User: A loop tryptophan stands out at this site on SixA, a phosphohistidine phosphatase from Myxococcia. I have a nanobody design against it.

Target: MDLFLIRHAIAEERRAGLPDADRQLTDTGRQRFEQMVEGLERGDIRFDRVYTSPWARAVQTAELLAPVNDGKLIATEGLAHSPAPAFFASLEGQTIACVGHEPWMSDTLALLTTGEPDGTWVRFKKGAIAWLRGEPAPASMHLRALWIWKGHQRMQFA

Starting binder: QVQLQESGGGLVQPGGSLRLSCTASESLSKLDSVGWYRQISGKERELVARIETKGRYTDYSDSVKGRFTITRDNTKNTVYLQMNSLKRGDTAVYYCNADQYVDGRGYQIWGQGTQVTVSS

This is the structural model for those sequences.
């Protein structure tokens, strides 16, 4: 399977009176992530399923994948925090996006590629996309690419 | 509901140090993050520092970076703010704050605040 781990795009800052789960994307965050989606589109990437953390900034990021999503968009609390290894084995689809948060995104990347859930050697910038291929289990996937917004024009899937 | 209790505020000279504590009435694992806001007289509450309860991510406002350190002790349900090199501009009421996501909704939880006064 192909698994795309996506950190939510740039969101508004924390402030008093705004619950963290309600923080929304900024205009800049939306615009930059749309350019990442254009990169996916140029690469003919089509998701058959998109899963997202239910927090507003993640849902809004996942909604921006609409031009490249042929399947359902599913919000799940399993992506609000560090997902259990079995979570990824339960996902449906062959080309799947999962939208979520740091720091668990980096720890998840480490777990799926190396078997160790310590991702201190890698960092997702906001709106970054990692492409994994293999079986969704510890040490059973290979990292194909990790893109950040500054590299959006150079996204390649060959 | 989870309640937050601050302690450690007081009067200190410029260049001095204080340590604030925030103790939750329940496990920190029921919260997504805990941190501190401050209200300088005549201004809105502003974020000072925040720490996740289930990871190691911390966030600091630019005005306190390098001077303040946030830590947590999950066994005591307590978050600490070590404030060093205090300046008169740090004078404020400091509020402990937590974010919680329950039943599909986000909430903020507030302590009652503790006064920090930096004066010679």
């Amino acid at each position: 399977m192909d698994l795309f781990l996506i950190r939510h795009a740039i969101a508004e800052e924390r402030r008093a009176g705004l619950p963290d789960a309600d923080r929304q994307l900024t205009d800049t965050g939306r615009q930059r992530f749309e350019q990442m989606v254009e990169g996916l589109e140029r690469g003919d990437i089509r998701f058959d399923r998109v899963y997202t953390s239910p927090w507003a900034r993640a849902v809004q990021t996942a909604e921006l994948l609409a031009p490249v999503n042929d399947g359902k968009l599913i919000a799940t609390e399993g992506l609000a925090h560090s997902p259990a290894p079995a979570f990824f084995a339960s996902l449906e689809g062959q080309t799947i996006a999962c939208v979520g948060h740091e720091p668990w995104m980096s720890d998840t990347l480490a777990l799926l590629t190396t078997g160790e859930p310590d991702g201190t050697w890698v960092r997702f910038k906001k709106g970054a996309i990692a492409w994994l291929r293999g079986e969704p289990a510890p040490a059973s996937m290979h990292l194909r690419a990790l893109w950040i917004w500054k590299g959006h024009q150079r996204m390649q899937f060959a | 509901q989870v309640q937050l209790q601050e302690s450690g505020g007081g009067l200190v000279q410029p260049g001095g140090s204080l340590r604030l504590s925030c103790t939750a009435s329940e496990s920190l694992s029921k919260l997504d993050s805990v941190g501190w806001y401050r209200q300088i007289s005549g201004k809105e509450r502003e974020l000072v520092a925040r720490i996740e309860t289930k990871g190691r991510y911390t966030d600091y406002s630019d005005s306190v970076k390098g001077r303040f350190t946030i830590t947590r002790d999950n066994t005591k349900n307590t978050v600490y703010l070590q404030m060093n090199s205090l300046k008169r501009g740090d004078t404020a009421v400091y509020y402990c704050n937590a974010d919680q996501y329950v039943d599909g909704r986000g909430y903020q939880i507030w302590g009652q605040g503790t006064q920090v006064t930096v004066s010679s």

Expert: The structures and binding effects here all come from computation, not experiment. Numbering is sequential along each chain, without an antibody scheme. Each step makes substitutions in the parent, the best binder so far.

User: Is aspartate 99 to leucine with tyrosine 101 to glycine worth pursuing?

Expert: No, predicted binding is far worse. In the parent's CDR3, Asp99 forms a salt bridge with target Arg14, while Tyr101 lies against target Ala21, Pro54, Trp55 and Glu77. Losing both charge and ring may explain why no reliable pose emerges.

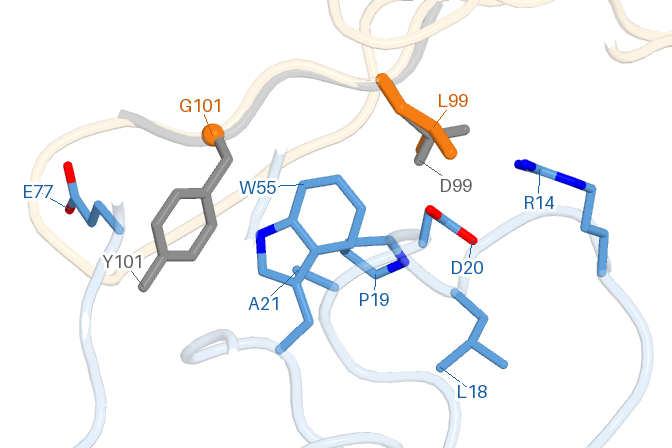
Aspartate 99 to leucine and tyrosine 101 to glycine, overlaid on the parent's pose near target Arg14 and Trp55, with old side chains gray, new ones orange and target residues blue. Here and below, any dashes link polar atoms that lie close in one sampled model; a bond that most other predictions lack is treated as absent in the text.

User: Could aspartate 99 to serine with tyrosine 107 to arginine tighten the hold?

Expert: No, the modelled hold is far looser, with no dependable placement. Binder Tyr107 only grazes target Pro19, so I suspect the loss of Asp99's charge, though neither substitution is isolated.

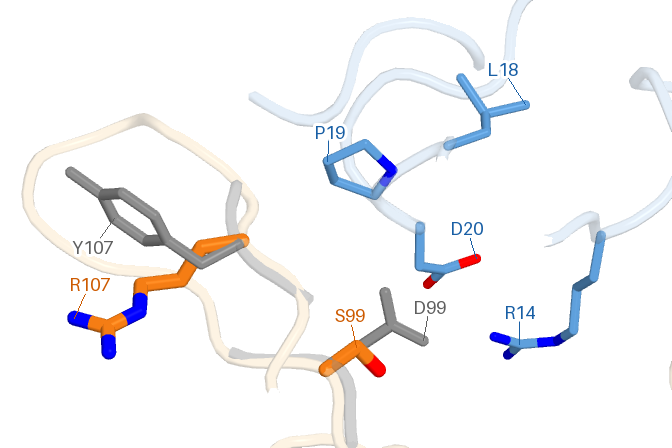
Aspartate 99 to serine and tyrosine 107 to arginine, overlaid on the parent's pose near target Arg14 and Pro19.

User: How would binding shift with glutamate 52 to methionine, tyrosine 57 to methionine and glycine 106 to tyrosine?

Expert: It is predicted to weaken greatly. The parent's CDR2 residues Glu52 and Tyr57 sit by target Pro103, and its Gly106 skims target Pro19 and Ala21. A ring there may crowd the interface, but the variant's pose is uncertain.

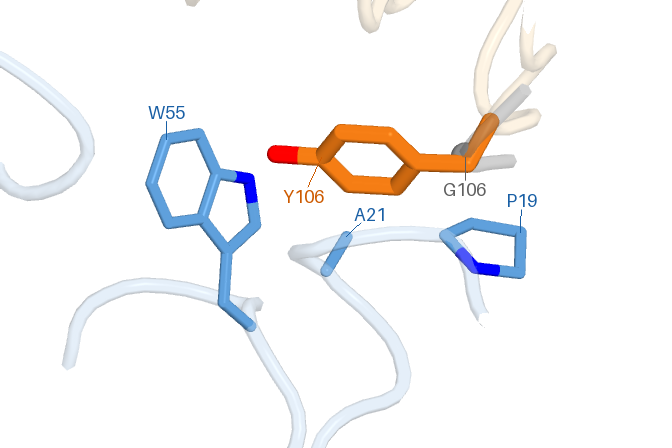
Glycine 106 to tyrosine, overlaid on the parent's pose near target Pro19 and Ala21.

User: Is glycine 106 to threonine with tyrosine 107 to histidine worth trying?

Expert: No, computed binding is far worse, without a settled pose. Both original residues touch the target only lightly, so contacts explain little. Glycine may permit a bend that CDR3 needs.

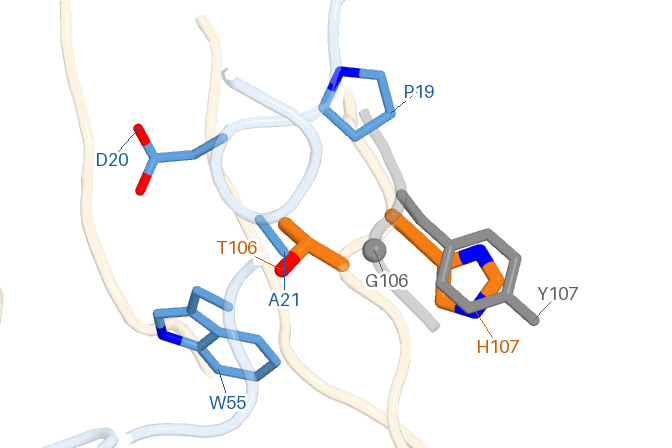
Glycine 106 to threonine and tyrosine 107 to histidine, near target Pro19 and Ala21.

User: Could serine 33 to tyrosine with tyrosine 107 to asparagine give a tighter hold?

Expert: Yes, the predicted hold is tighter, and this becomes the parent. In CDR1, Ser33 merely brushes target Arg14, whereas Tyr33 rests against target Asp20 and Trp55, plausibly filling a gap. Binder position 107 stays peripheral. Binder Glu52 gains a hydrogen bond to target His81, and Arg50 a salt bridge to target Asp20, although Asp99 loses its bridge and Gln108 its bond to target Arg15.

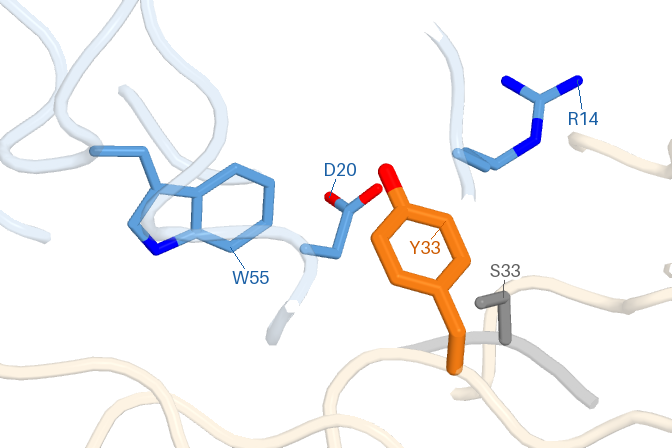
Serine 33 to tyrosine, beside target Arg14, Asp20 and Trp55.

User: What happens to binding with arginine 50 to histidine and aspartate 99 to alanine?

Expert: It is expected to weaken sharply. Both parent residues hold target Asp20, Arg50 by its charge and Asp99 by a hydrogen bond to the backbone. Removing both may be why no convincing pose remains.

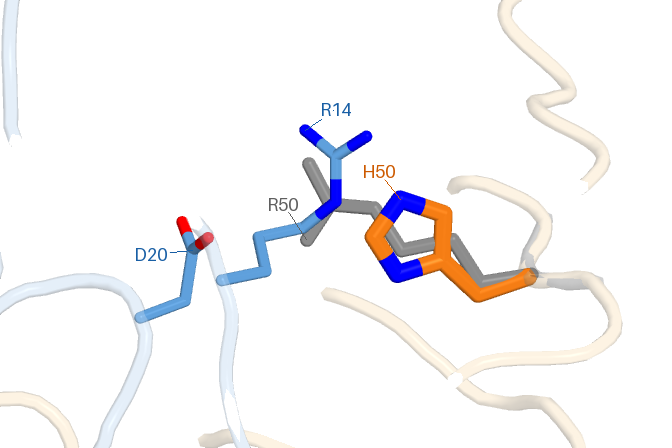
Arginine 50 to histidine, overlaid on the parent's pose near target Arg14 and Asp20.

User: Are aspartate 32 to tyrosine, threonine 53 to valine and lysine 54 to serine worth pursuing together?

Expert: No, predicted binding is far worse, and the placement is unclear. Binder Asp32 hydrogen-bonds to target His81, which binder Lys54 also touches, while Thr53 has no lasting contact. Disturbing the histidine's partners is a plausible cause.

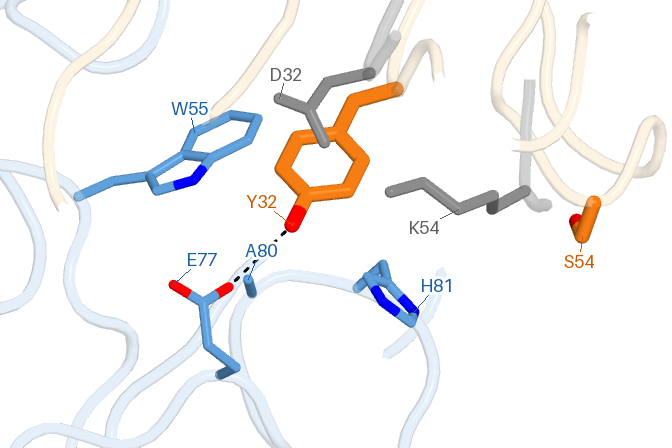
Aspartate 32 to tyrosine and lysine 54 to serine, near target Trp55 and His81.

User: Could arginine 50 to tyrosine with aspartate 59 to asparagine tighten the grip?

Expert: No, the modelled grip stays similar, so the parent stands. Binder Tyr50 replaces a positive charge near target Arg14 with a hydrogen bond, and Asp99 regains its bridge. However, binder Asn59 loses aspartate's salt bridge to that arginine, so the effects may cancel.

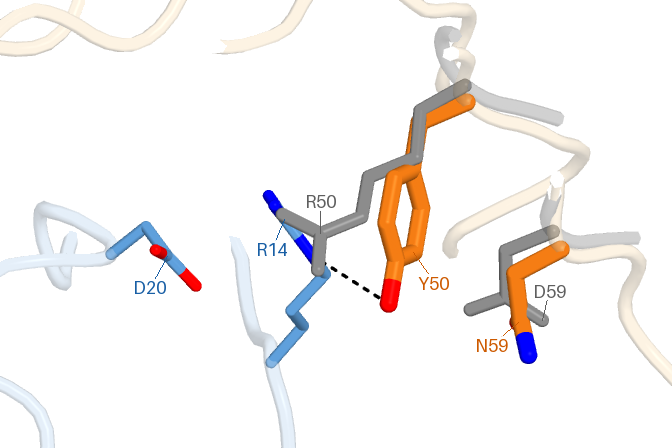
Arginine 50 to tyrosine and aspartate 59 to asparagine, near target Arg14 and Asp20.

User: How would binding respond to lysine 54 to phenylalanine, aspartate 59 to glutamate and glycine 106 to serine?

Expert: It is predicted to fall steeply. The binder adopts another pose, with position 54 leaving target His81 for Pro85 and Pro138. Position 59 loses its bridge to target Arg14, and position 106 its backbone hydrogen bond to target Asp22. Any of the three could drive the move.

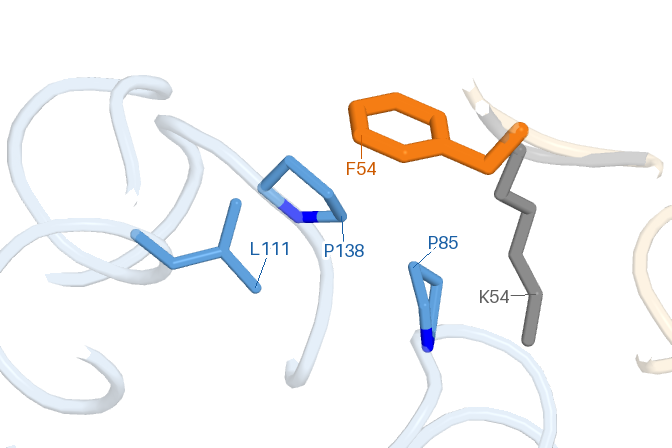
Lysine 54 to phenylalanine near target Pro85 and Pro138, with the parent overlaid on the new pose.

User: Is tyrosine 33 to tryptophan with glutamate 52 to glycine worth pursuing?

Expert: No, computed binding is far worse, with no trustworthy pose. Tryptophan may be too bulky beside target Asp20 and Trp55, and glycine removes a side chain that bonds to target His81.

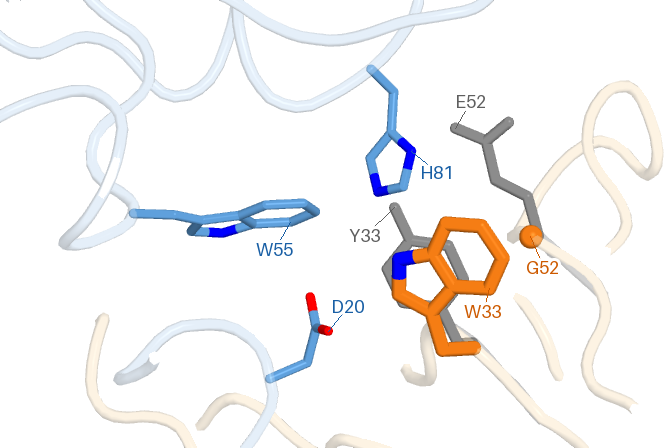
Tyrosine 33 to tryptophan and glutamate 52 to glycine, overlaid on the parent's pose near target Trp55 and His81.

User: Could arginine 50 to serine, tyrosine 57 to phenylalanine and aspartate 59 to glutamate tighten the hold?

Expert: Yes, a tighter hold is predicted, and all three carry forward. Target Arg14 now has a hydrogen bond with binder Ser50, a retained salt bridge with Glu59 and a restored one with Asp99. Binder Phe57 still covers target Pro103. Removing repulsion while keeping the acidic partners probably helps, though no substitution is isolated.

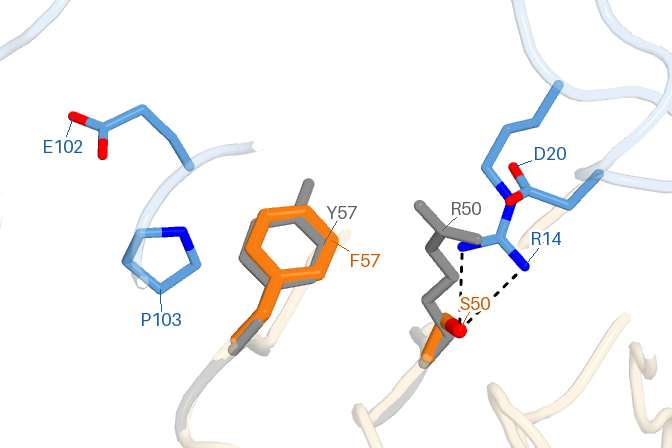
Tyrosine 57 to phenylalanine and arginine 50 to serine, near target Pro103 and Arg14.

User: How would binding shift with tyrosine 33 to asparagine and tyrosine 101 to tryptophan?

Expert: It is expected to weaken greatly. Binder Trp101 keeps tyrosine's contacts and adds a hydrogen bond to target Glu77. But Asn33 trades packing against target Asp20 and Trp55 for a bond to Arg14, and binder Ser50 and Glu52 lose their hydrogen bonds. Those losses apparently dominate.

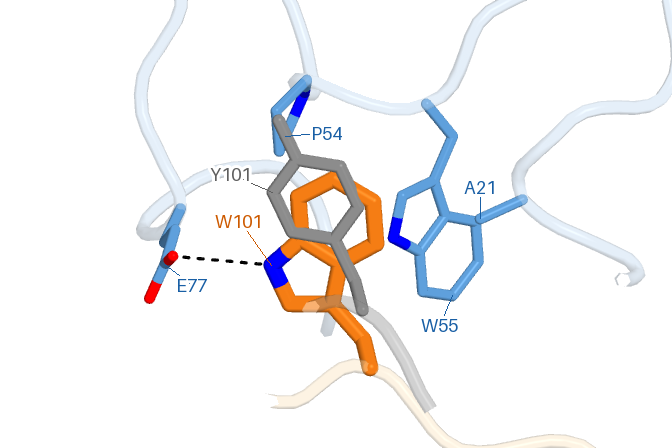
Tyrosine 101 to tryptophan, among target Ala21, Pro54, Trp55 and Glu77.

User: Are serine 50 to isoleucine, tyrosine 101 to arginine and glycine 106 to alanine worth combining?

Expert: No, modelled binding is worse. Binder Arg101 gains a salt bridge to target Glu77, but positions 50 and 106 lose hydrogen bonds to target Arg14 and Asp22. Binder Asp99 also loses its bridge, and Tyr33 its contact with target Trp55. The new charge pair seemingly cannot compensate.

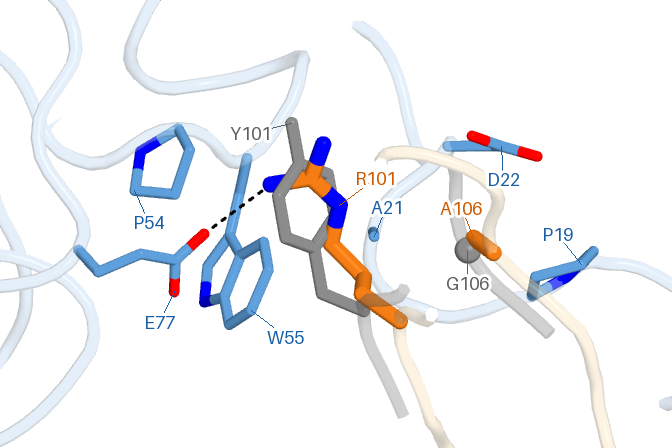
Tyrosine 101 to arginine and glycine 106 to alanine, near target Glu77 and Asp22.

User: Could tyrosine 33 to serine, lysine 54 to glutamine and phenylalanine 57 to tyrosine firm up the hold?

Expert: No, the predicted hold is far looser. Binder position 57 still meets target Pro103, but Ser33 lacks the ring's packing, Ser50 loses its hydrogen bond, and positions 52 and 54 release target His81. The ring at 33 may help seat its neighbours.

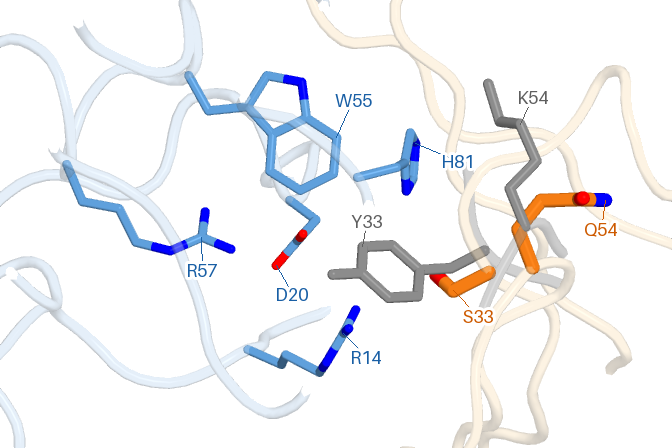
Tyrosine 33 to serine and lysine 54 to glutamine, near target Trp55 and His81.

User: What would aspartate 32 to histidine, tyrosine 33 to phenylalanine and asparagine 107 to tryptophan do to binding?

Expert: Computed binding weakens greatly, leaving no credible pose. Phenylalanine keeps a ring and position 107 is peripheral, so losing binder Asp32's bond to target His81 is one suspect, but the cause is unresolved.

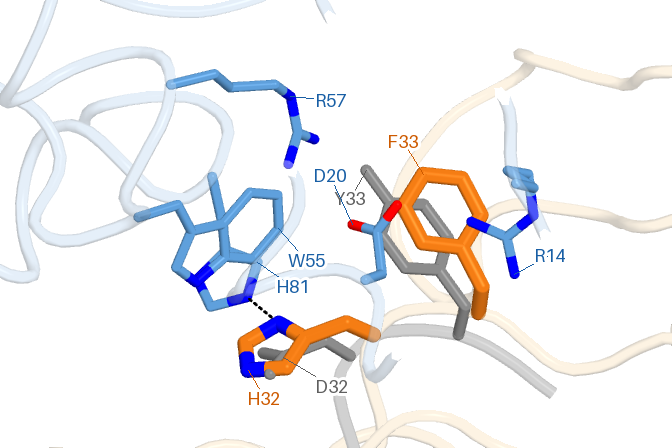
Tyrosine 33 to phenylalanine and aspartate 32 to histidine, near target Asp20, Trp55 and His81.

User: Is tyrosine 101 to tryptophan with glycine 106 to leucine worth pursuing?

Expert: No, predicted binding is far worse, and the binder cannot be placed reliably. Tryptophan fits beside target Trp55 in an earlier, also much weaker, variant. Leucine may distort the backbone that bonds to target Asp22, but either substitution could contribute.

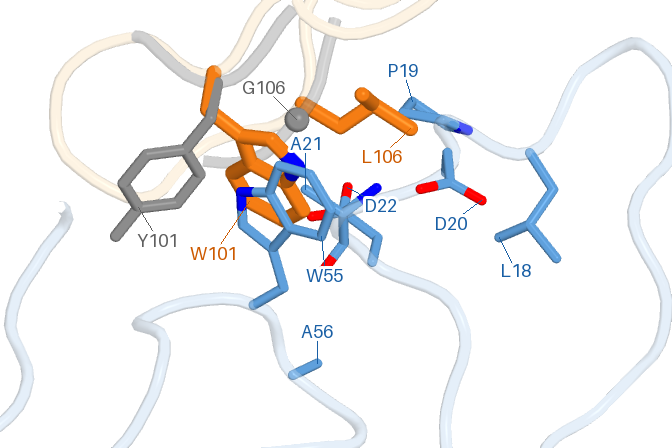
Tyrosine 101 to tryptophan and glycine 106 to leucine, overlaid on the parent's pose near target Trp55 and Asp22.

User: Which design comes out best?

Expert: The one combining serine 33 to tyrosine, tyrosine 107 to asparagine, arginine 50 to serine, tyrosine 57 to phenylalanine and aspartate 59 to glutamate. Its predicted binding is far better than the start's, with a confidently modelled interface.

Final binder: QVQLQESGGGLVQPGGSLRLSCTASESLSKLDYVGWYRQISGKERELVASIETKGRFTEYSDSVKGRFTITRDNTKNTVYLQMNSLKRGDTAVYYCNADQYVDGRGNQIWGQGTQVTVSS

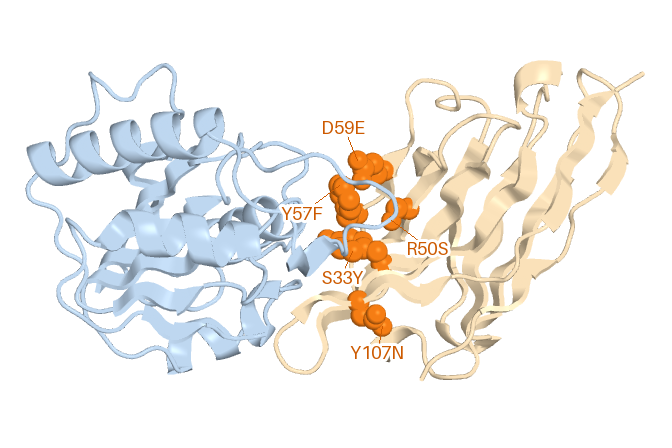
The final complex, with the target pale blue, the binder pale orange and side chains that differ from the start as orange spheres.

User: What does this target want from a binder?

Expert: The predictions favor surrounding target Arg14 with acids at binder positions 59 and 99 and a small polar residue at 50. They favor tyrosines at 33 and 101 against target Trp55, an aromatic ring at 57 on target Pro103, and binder Asp32, Glu52 and Lys54 around target His81. Binder Gly106 bonds to target Asp22, while the unvaried Gln108 holds the backbone of target Gly17 and Leu18.

Because the substitutions come in groups, each preference is an inference. Still, the predictions argue against a positive charge beside target Arg14, and against removing the binder's acids at 32, 52 or 99, shrinking Tyr33, replacing Tyr101 or adding a side chain at 106.